# Editing a nanobody against a bacterial histidine phosphatase family protein

The target is a histidine phosphatase family protein from bacteria.

Target sequence: MKLTLIRHGMTRGNMLHIYYGSTDLPILPESYAELEARAKTGFYPTAERYYTSGMLRAEQSFRAIYGDTPHSVLYGMREADFGDFEMRNYAELKDDPAYIKWISGNNEDNICPNGESGAQVTARALEALKPVISEGVDAVVVAHGGVIGGVLAHFFPNPNGRFAFTPAPGDGYTVEFCGEKPVAVYKLSERQSRT

Starting nanobody (VHH), numbered sequentially along the chain: QVQLVESGGGLVQAGGSLRLSCAASGFTDDNYFMWWYRQAPGKEREWVAAIFIAEDDTWYADSVKGRFTISRDNAKNTVYLQMNSLKPEDTAVYYCNVKEPFDGGWFPEYWGQGTQVTVSA

All structures and outcomes here come from computational prediction, and none is measured in an experiment.

## Round 1: D29E

D29E, in CDR1, ranks lower than the parent sequence, which at this point is the starting nanobody. The original aspartate only grazes the target's H17. Glutamate keeps the negative charge and adds a methylene group, yet the variant has no reliably predicted binding pose. So marginal a contact does not explain the drop, and D29 stays.

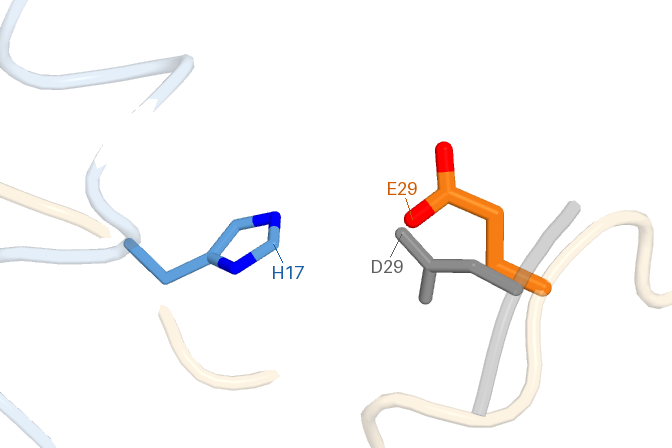
D29E near the target's H17, with the variant laid onto the earlier design's pose, the old side chain in gray, the new one in orange and target residues in blue. Throughout, dashed lines are the polar contacts of just the one model drawn; only those that persist from model to model count as bonds in the text.

## Round 2: F33I

With F33I, also in CDR1, the design ranks far lower. In the parent sequence, the phenylalanine ring lies against the target's Y90 and I103, while the isoleucine variant cannot be placed on the target with confidence.

Both side chains are hydrophobic, but isoleucine is smaller and branches close to the backbone. The likely lesson is that spanning a tyrosine and an isoleucine on this surface takes the reach and flat face of a ring. F33 is kept.

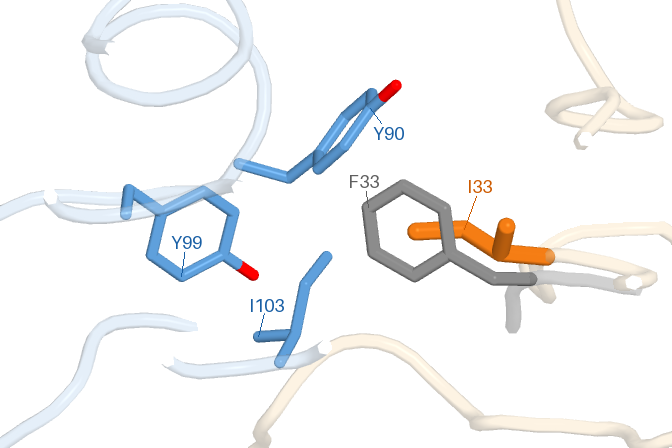
F33I with the target's Y90, Y99 and I103.

## Round 3: D57E

The CDR2 edit D57E also ranks far lower than the parent sequence. D57 rests against the target's Y90, hydrogen bonds to it and forms a salt bridge with the target's K94. With glutamate, the prediction no longer settles on a trustworthy pose.

The charge is unchanged, which points to geometry. Aspartate seems to hold its carboxylate at a distance that suits both partners, and an extra methylene may carry it too far. The edit is dropped.

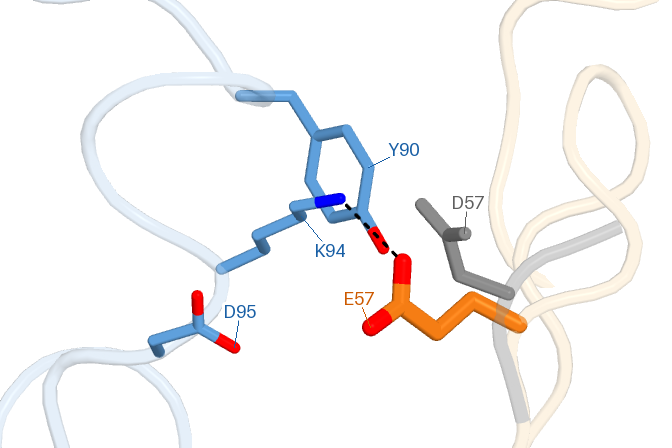
D57E with the target's Y90, K94 and D95.

## Round 4: P108A

P108A, in CDR3, ranks higher. Proline sits against the target's F163, and alanine does the same, so the differences show up elsewhere. The binder's F102 leaves the target's H17 and picks up F163 and T166. The binder's N31 also loses contact with H17, and D57 stops packing against the target's Y90, though it keeps its hydrogen bond there.

Proline's ring restricts the backbone. Removing it plausibly lets CDR3 settle differently and bring F102 toward F163, while alanine's methyl group preserves the local nonpolar contact. P108A becomes part of the parent sequence.

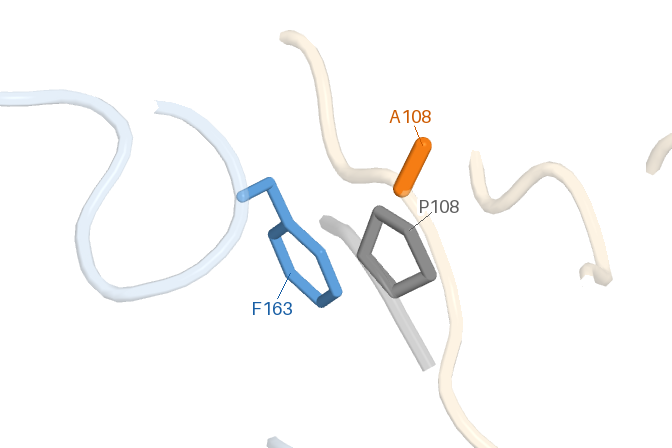
P108A beside the target's F163.

## Round 5: K99Q

Changing the CDR3 lysine with K99Q leaves the design ranked far lower than the new parent sequence. K99 lies along the target's I103. Glutamine replaces that packing with a hydrogen bond to the I103 backbone, and the backbone hydrogen bond from the binder's F107 to the target's N107 disappears.

A new hydrogen bond does not guarantee a better design. Lysine's long aliphatic stem, its charge or both may help hold CDR3 against this part of the target, and this edit cannot separate those roles. K99 remains.

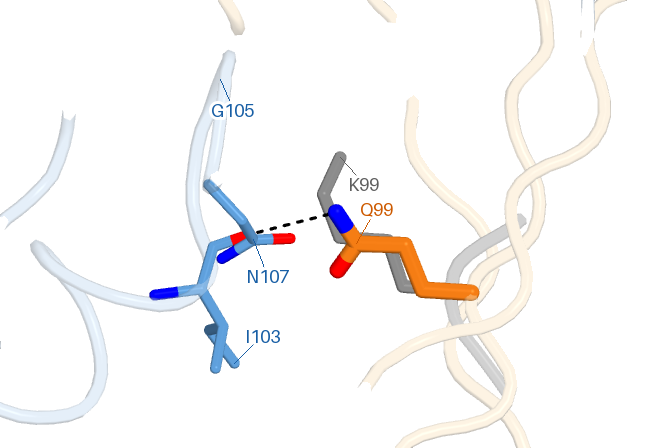
K99Q with the target's I103, G105 and N107.

## Round 6: D57S

D57S ranks lower. Aspartate's hydrogen bond to the target's Y90 and its salt bridge with K94 are both gone, and serine is left just brushing K94.

Serine can form hydrogen bonds, but it is neutral and probably too short to stand in for the carboxylate. Taken with round 3, this suggests that both charge and reach matter here. The parent sequence keeps D57.

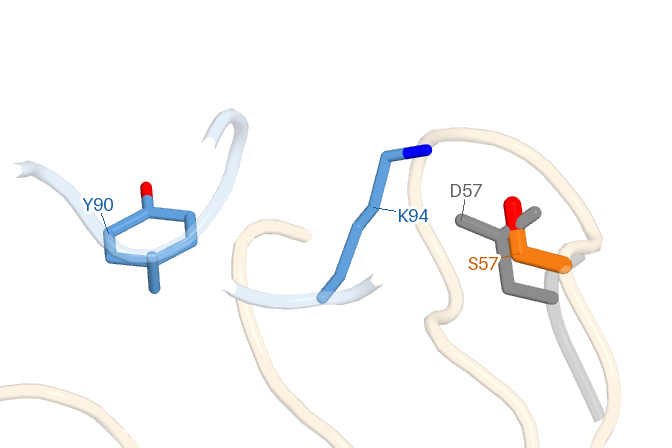
D57S with the target's Y90 and K94.

## Round 7: F52E

F52E, in CDR2, produces a design that ranks far lower. The phenylalanine normally packs against the target's Y90, and the glutamate variant yields no dependable pose.

An acid might look reasonable with the target's K94 nearby, but the binder's D57 already pairs with that lysine. The edit gives up a ring-to-ring contact and adds a carboxylate, which is costly to strip of water, to a loop that already carries several acids. Either could contribute to the drop, and F52 is retained.

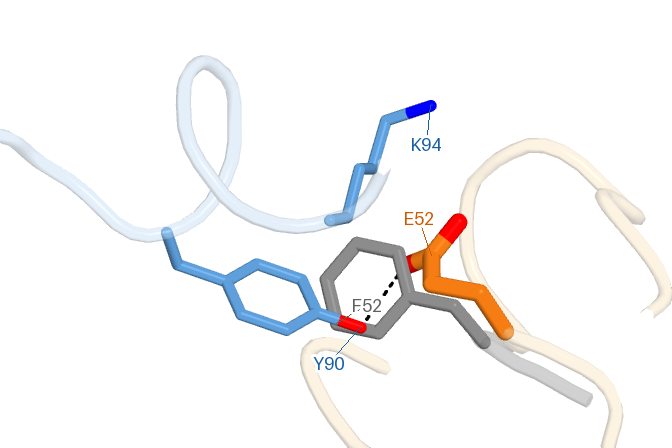
F52E with the target's Y90 and K94.

## Round 8: W35Y

The aromatic swap W35Y in CDR1 ranks far lower. Tryptophan covers the target's I103 and S104, whereas tyrosine hydrogen bonds to the I103 backbone and the binder shifts on the target. CDR3 loses contacts as well: F102 comes away from the target's T166, W106 comes away from the target's N107, and the F107 backbone no longer hydrogen bonds to N107.

The broad indole ring probably helps set how the whole nanobody sits, a job that a smaller ring with a hydroxyl does not appear to take over. W35 stays.

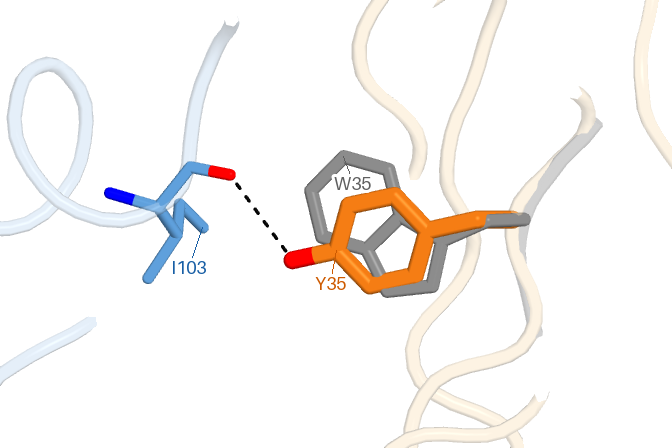
W35Y beside the target's I103, with the old binder laid onto the new pose.

## Round 9: D57N

With D57N, the design ranks lower than the parent sequence. Asparagine makes only a glancing contact with the target's K94, in place of aspartate's salt bridge to that residue and hydrogen bond to Y90.

This is a cleaner test of charge than serine, because asparagine is nearly the same size and shape as aspartate. The neutral replacements and the longer acid all fall short, so the position seems to need a negative charge on a short side chain. D57 is kept.

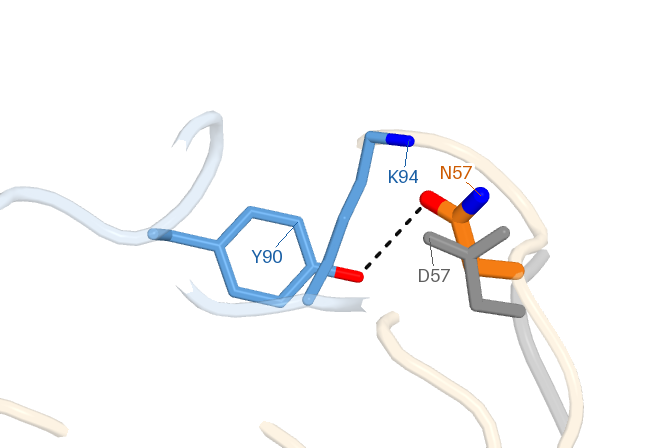
D57N with the target's Y90 and K94.

## Round 10: W106R

W106R, in CDR3, ranks lower. The tryptophan nestles among the target's E79, A80, F82, N107, G118, G146 and R162, and it hydrogen bonds to E79. Arginine keeps the packing with R162 and finds a hydrogen bond to the target's N110, but loses the rest.

Target glycines leave backbone exposed for a flat ring to lie against, and A80 and F82 add nonpolar surface. A slender, flexible arginine probably fills this pocket poorly despite its length. The edit is not carried forward.

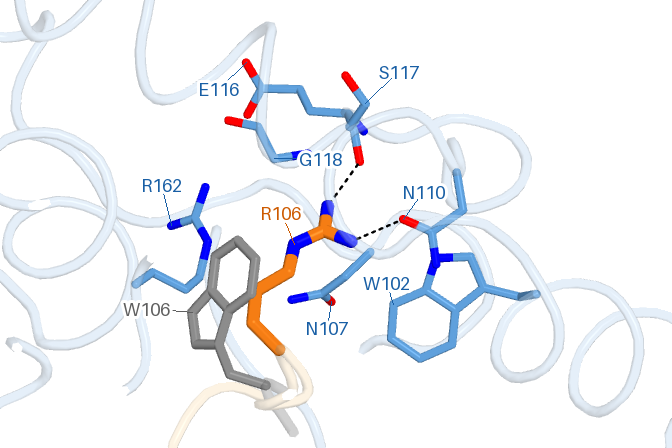
W106R with the target's W102, N107, N110, E116, S117, G118 and R162.

## Round 11: F33R

Back in CDR1, F33R ranks far lower. The parent sequence has a ring against the target's Y90 and I103, and with arginine in its place no convincing pose is predicted.

Arginine has ample reach and can stack on aromatic rings, but here it would bring a charge onto a largely nonpolar patch. Since hydrophobic isoleucine also fares badly, the position appears to need phenylalanine's shape as well as its nonpolar character. F33 remains.

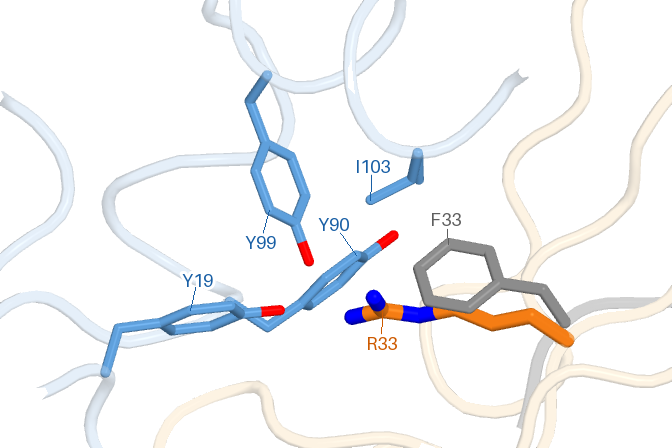
F33R with the target's Y19, Y90, Y99 and I103, the variant laid onto the earlier design's pose.

## Round 12: F52L

F52L ranks lower, though by less than F52E does. Leucine still packs against the target's Y90, just as phenylalanine does, so the contact partners alone do not account for the difference.

A reasonable reading of both edits is that a nonpolar side chain preserves part of the interaction, while an aromatic ring matches the tyrosine better. The parent sequence keeps F52.

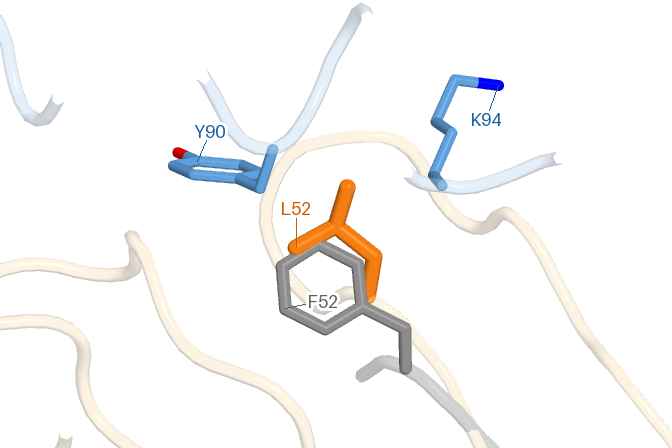
F52L with the target's Y90 and K94.

## Round 13: A108T

A108T, in CDR3, ranks about level with the parent sequence. Threonine touches the target's F163 as alanine does, and the binder's F107 gains a contact with the target's N106 that brings no clear benefit.

The position evidently has room for a small branched side chain with a hydroxyl. That fits the idea that the gain in round 4 comes from removing proline more than from anything unique to alanine. A108 is retained.

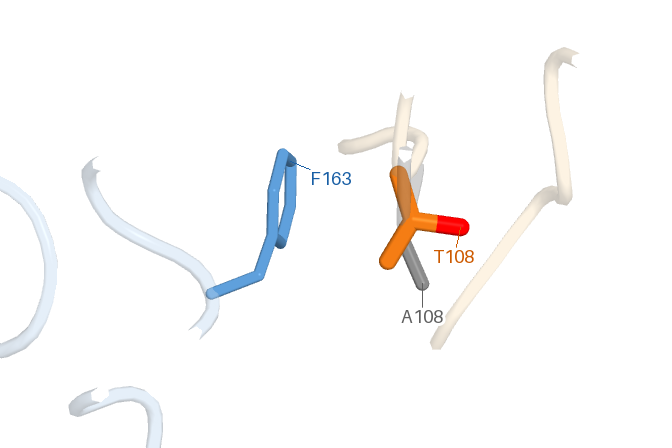
A108T beside the target's F163.

## Round 14: G104R

The CDR3 edit G104R ranks far higher. Glycine has no side chain and only skims the target's N14, I18, Y20 and F82. Arginine packs against the target's Y20 and E79, hydrogen bonds to the Y20 backbone and forms a salt bridge with E79. Next door, the binder's G105 gains a backbone hydrogen bond to the target's N107.

The arginine seems to fill space that glycine leaves empty, with its stem supplying packing and its guanidinium group meeting polar partners. It also comes close to the target's positively charged R7 and R57, but the new interactions apparently outweigh any repulsion. G104R joins P108A in the parent sequence.

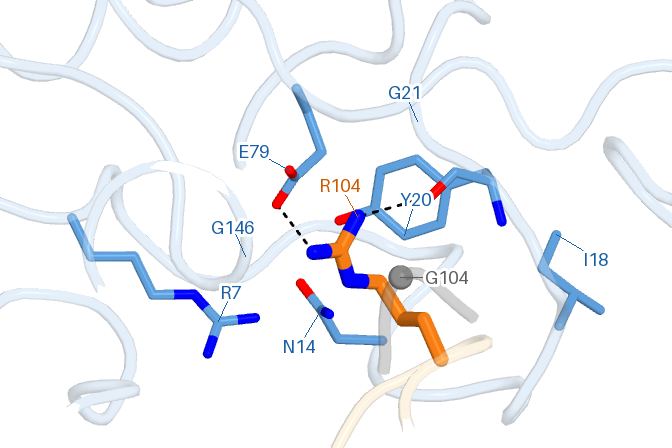
G104R with the target's R7, N14, I18, Y20, G21, E79 and G146.

## Round 15: G105D

G105D, at the next CDR3 position, ranks lower than this updated parent sequence. Glycine's backbone hydrogen bond to the target's N107 is lost. Aspartate instead forms a salt bridge with the target's R7 and a hydrogen bond to the G145 backbone, while pressing against the like-charged E79.

The pose also shifts. The binder's E55 and F102 gain contact with the target's Y90, and F102 returns to H17. Meanwhile, the binder's W47 loses the target's I100, D57 stops packing against K94, and W59 loses its hydrogen bond to the K94 backbone.

Repulsion from E79 and the loss of glycine's flexibility may together cost more than the salt bridge provides. G105 stays.

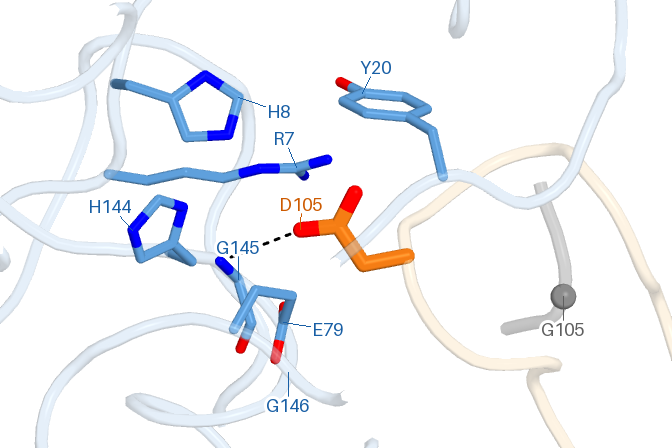
G105D with the target's R7, H8, Y20, E79, H144, G145 and G146, the old binder laid onto the new pose.

## Round 16: K99N

With K99N in CDR3, the design ranks far lower. In the current parent sequence, lysine lies against the target's I103 and S104, and the asparagine variant has no pose that can be trusted.

Like glutamine in round 5, asparagine is neutral and shorter than lysine. Both results suggest a need for lysine's length or charge, without showing which matters more. K99 is kept.

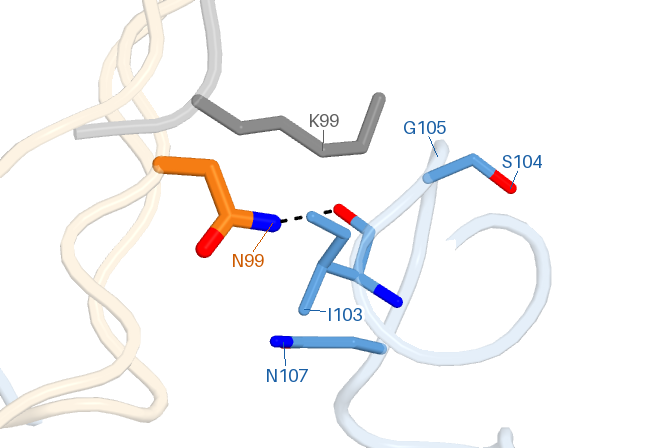
K99N with the target's I103, S104, G105 and N107.

## The best design and what this target wants

The best design is P108A + G104R. It ranks far higher than the starting nanobody, and its interface is predicted with confidence.

Final sequence: QVQLVESGGGLVQAGGSLRLSCAASGFTDDNYFMWWYRQAPGKEREWVAAIFIAEDDTWYADSVKGRFTISRDNAKNTVYLQMNSLKPEDTAVYYCNVKEPFDRGWFAEYWGQGTQVTVSA

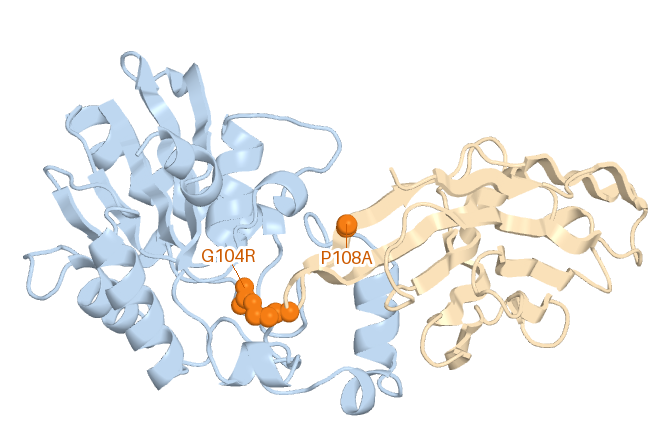
The whole final complex, with the target in pale blue, the binder in pale orange and the side chains changed by P108A + G104R as orange spheres.

Over the target's Y90, I103 and S104, the predictions favor the binder's existing aromatic residues: F33 on Y90 and I103, F52 on Y90, and W35 on I103 and S104. They also favor a short acid at binder position 57, reaching the target's Y90 and K94, and the long, charged K99 along I103. The binder's Y37, W47 and W59 contact the same region, though no round tests them.

Further along CDR3, the predictions favor arginine at 104 to engage the target's Y20 and E79, glycine at 105, and tryptophan at 106 to fill the pocket around the target's F82 and R162. At 108, a small residue such as alanine or threonine suits the target's F163. The binder's F102, D103 and F107 also make contacts, but they are likewise untested.

The predictions argue against shrinking or charging the tested aromatic residues, lengthening or neutralizing D57, putting an amide at 99 or an acid at 105, and restoring proline at 108. Even conservative swaps rank lower at the established contacts, and a new hydrogen bond or salt bridge seems to help only when the surrounding fit survives.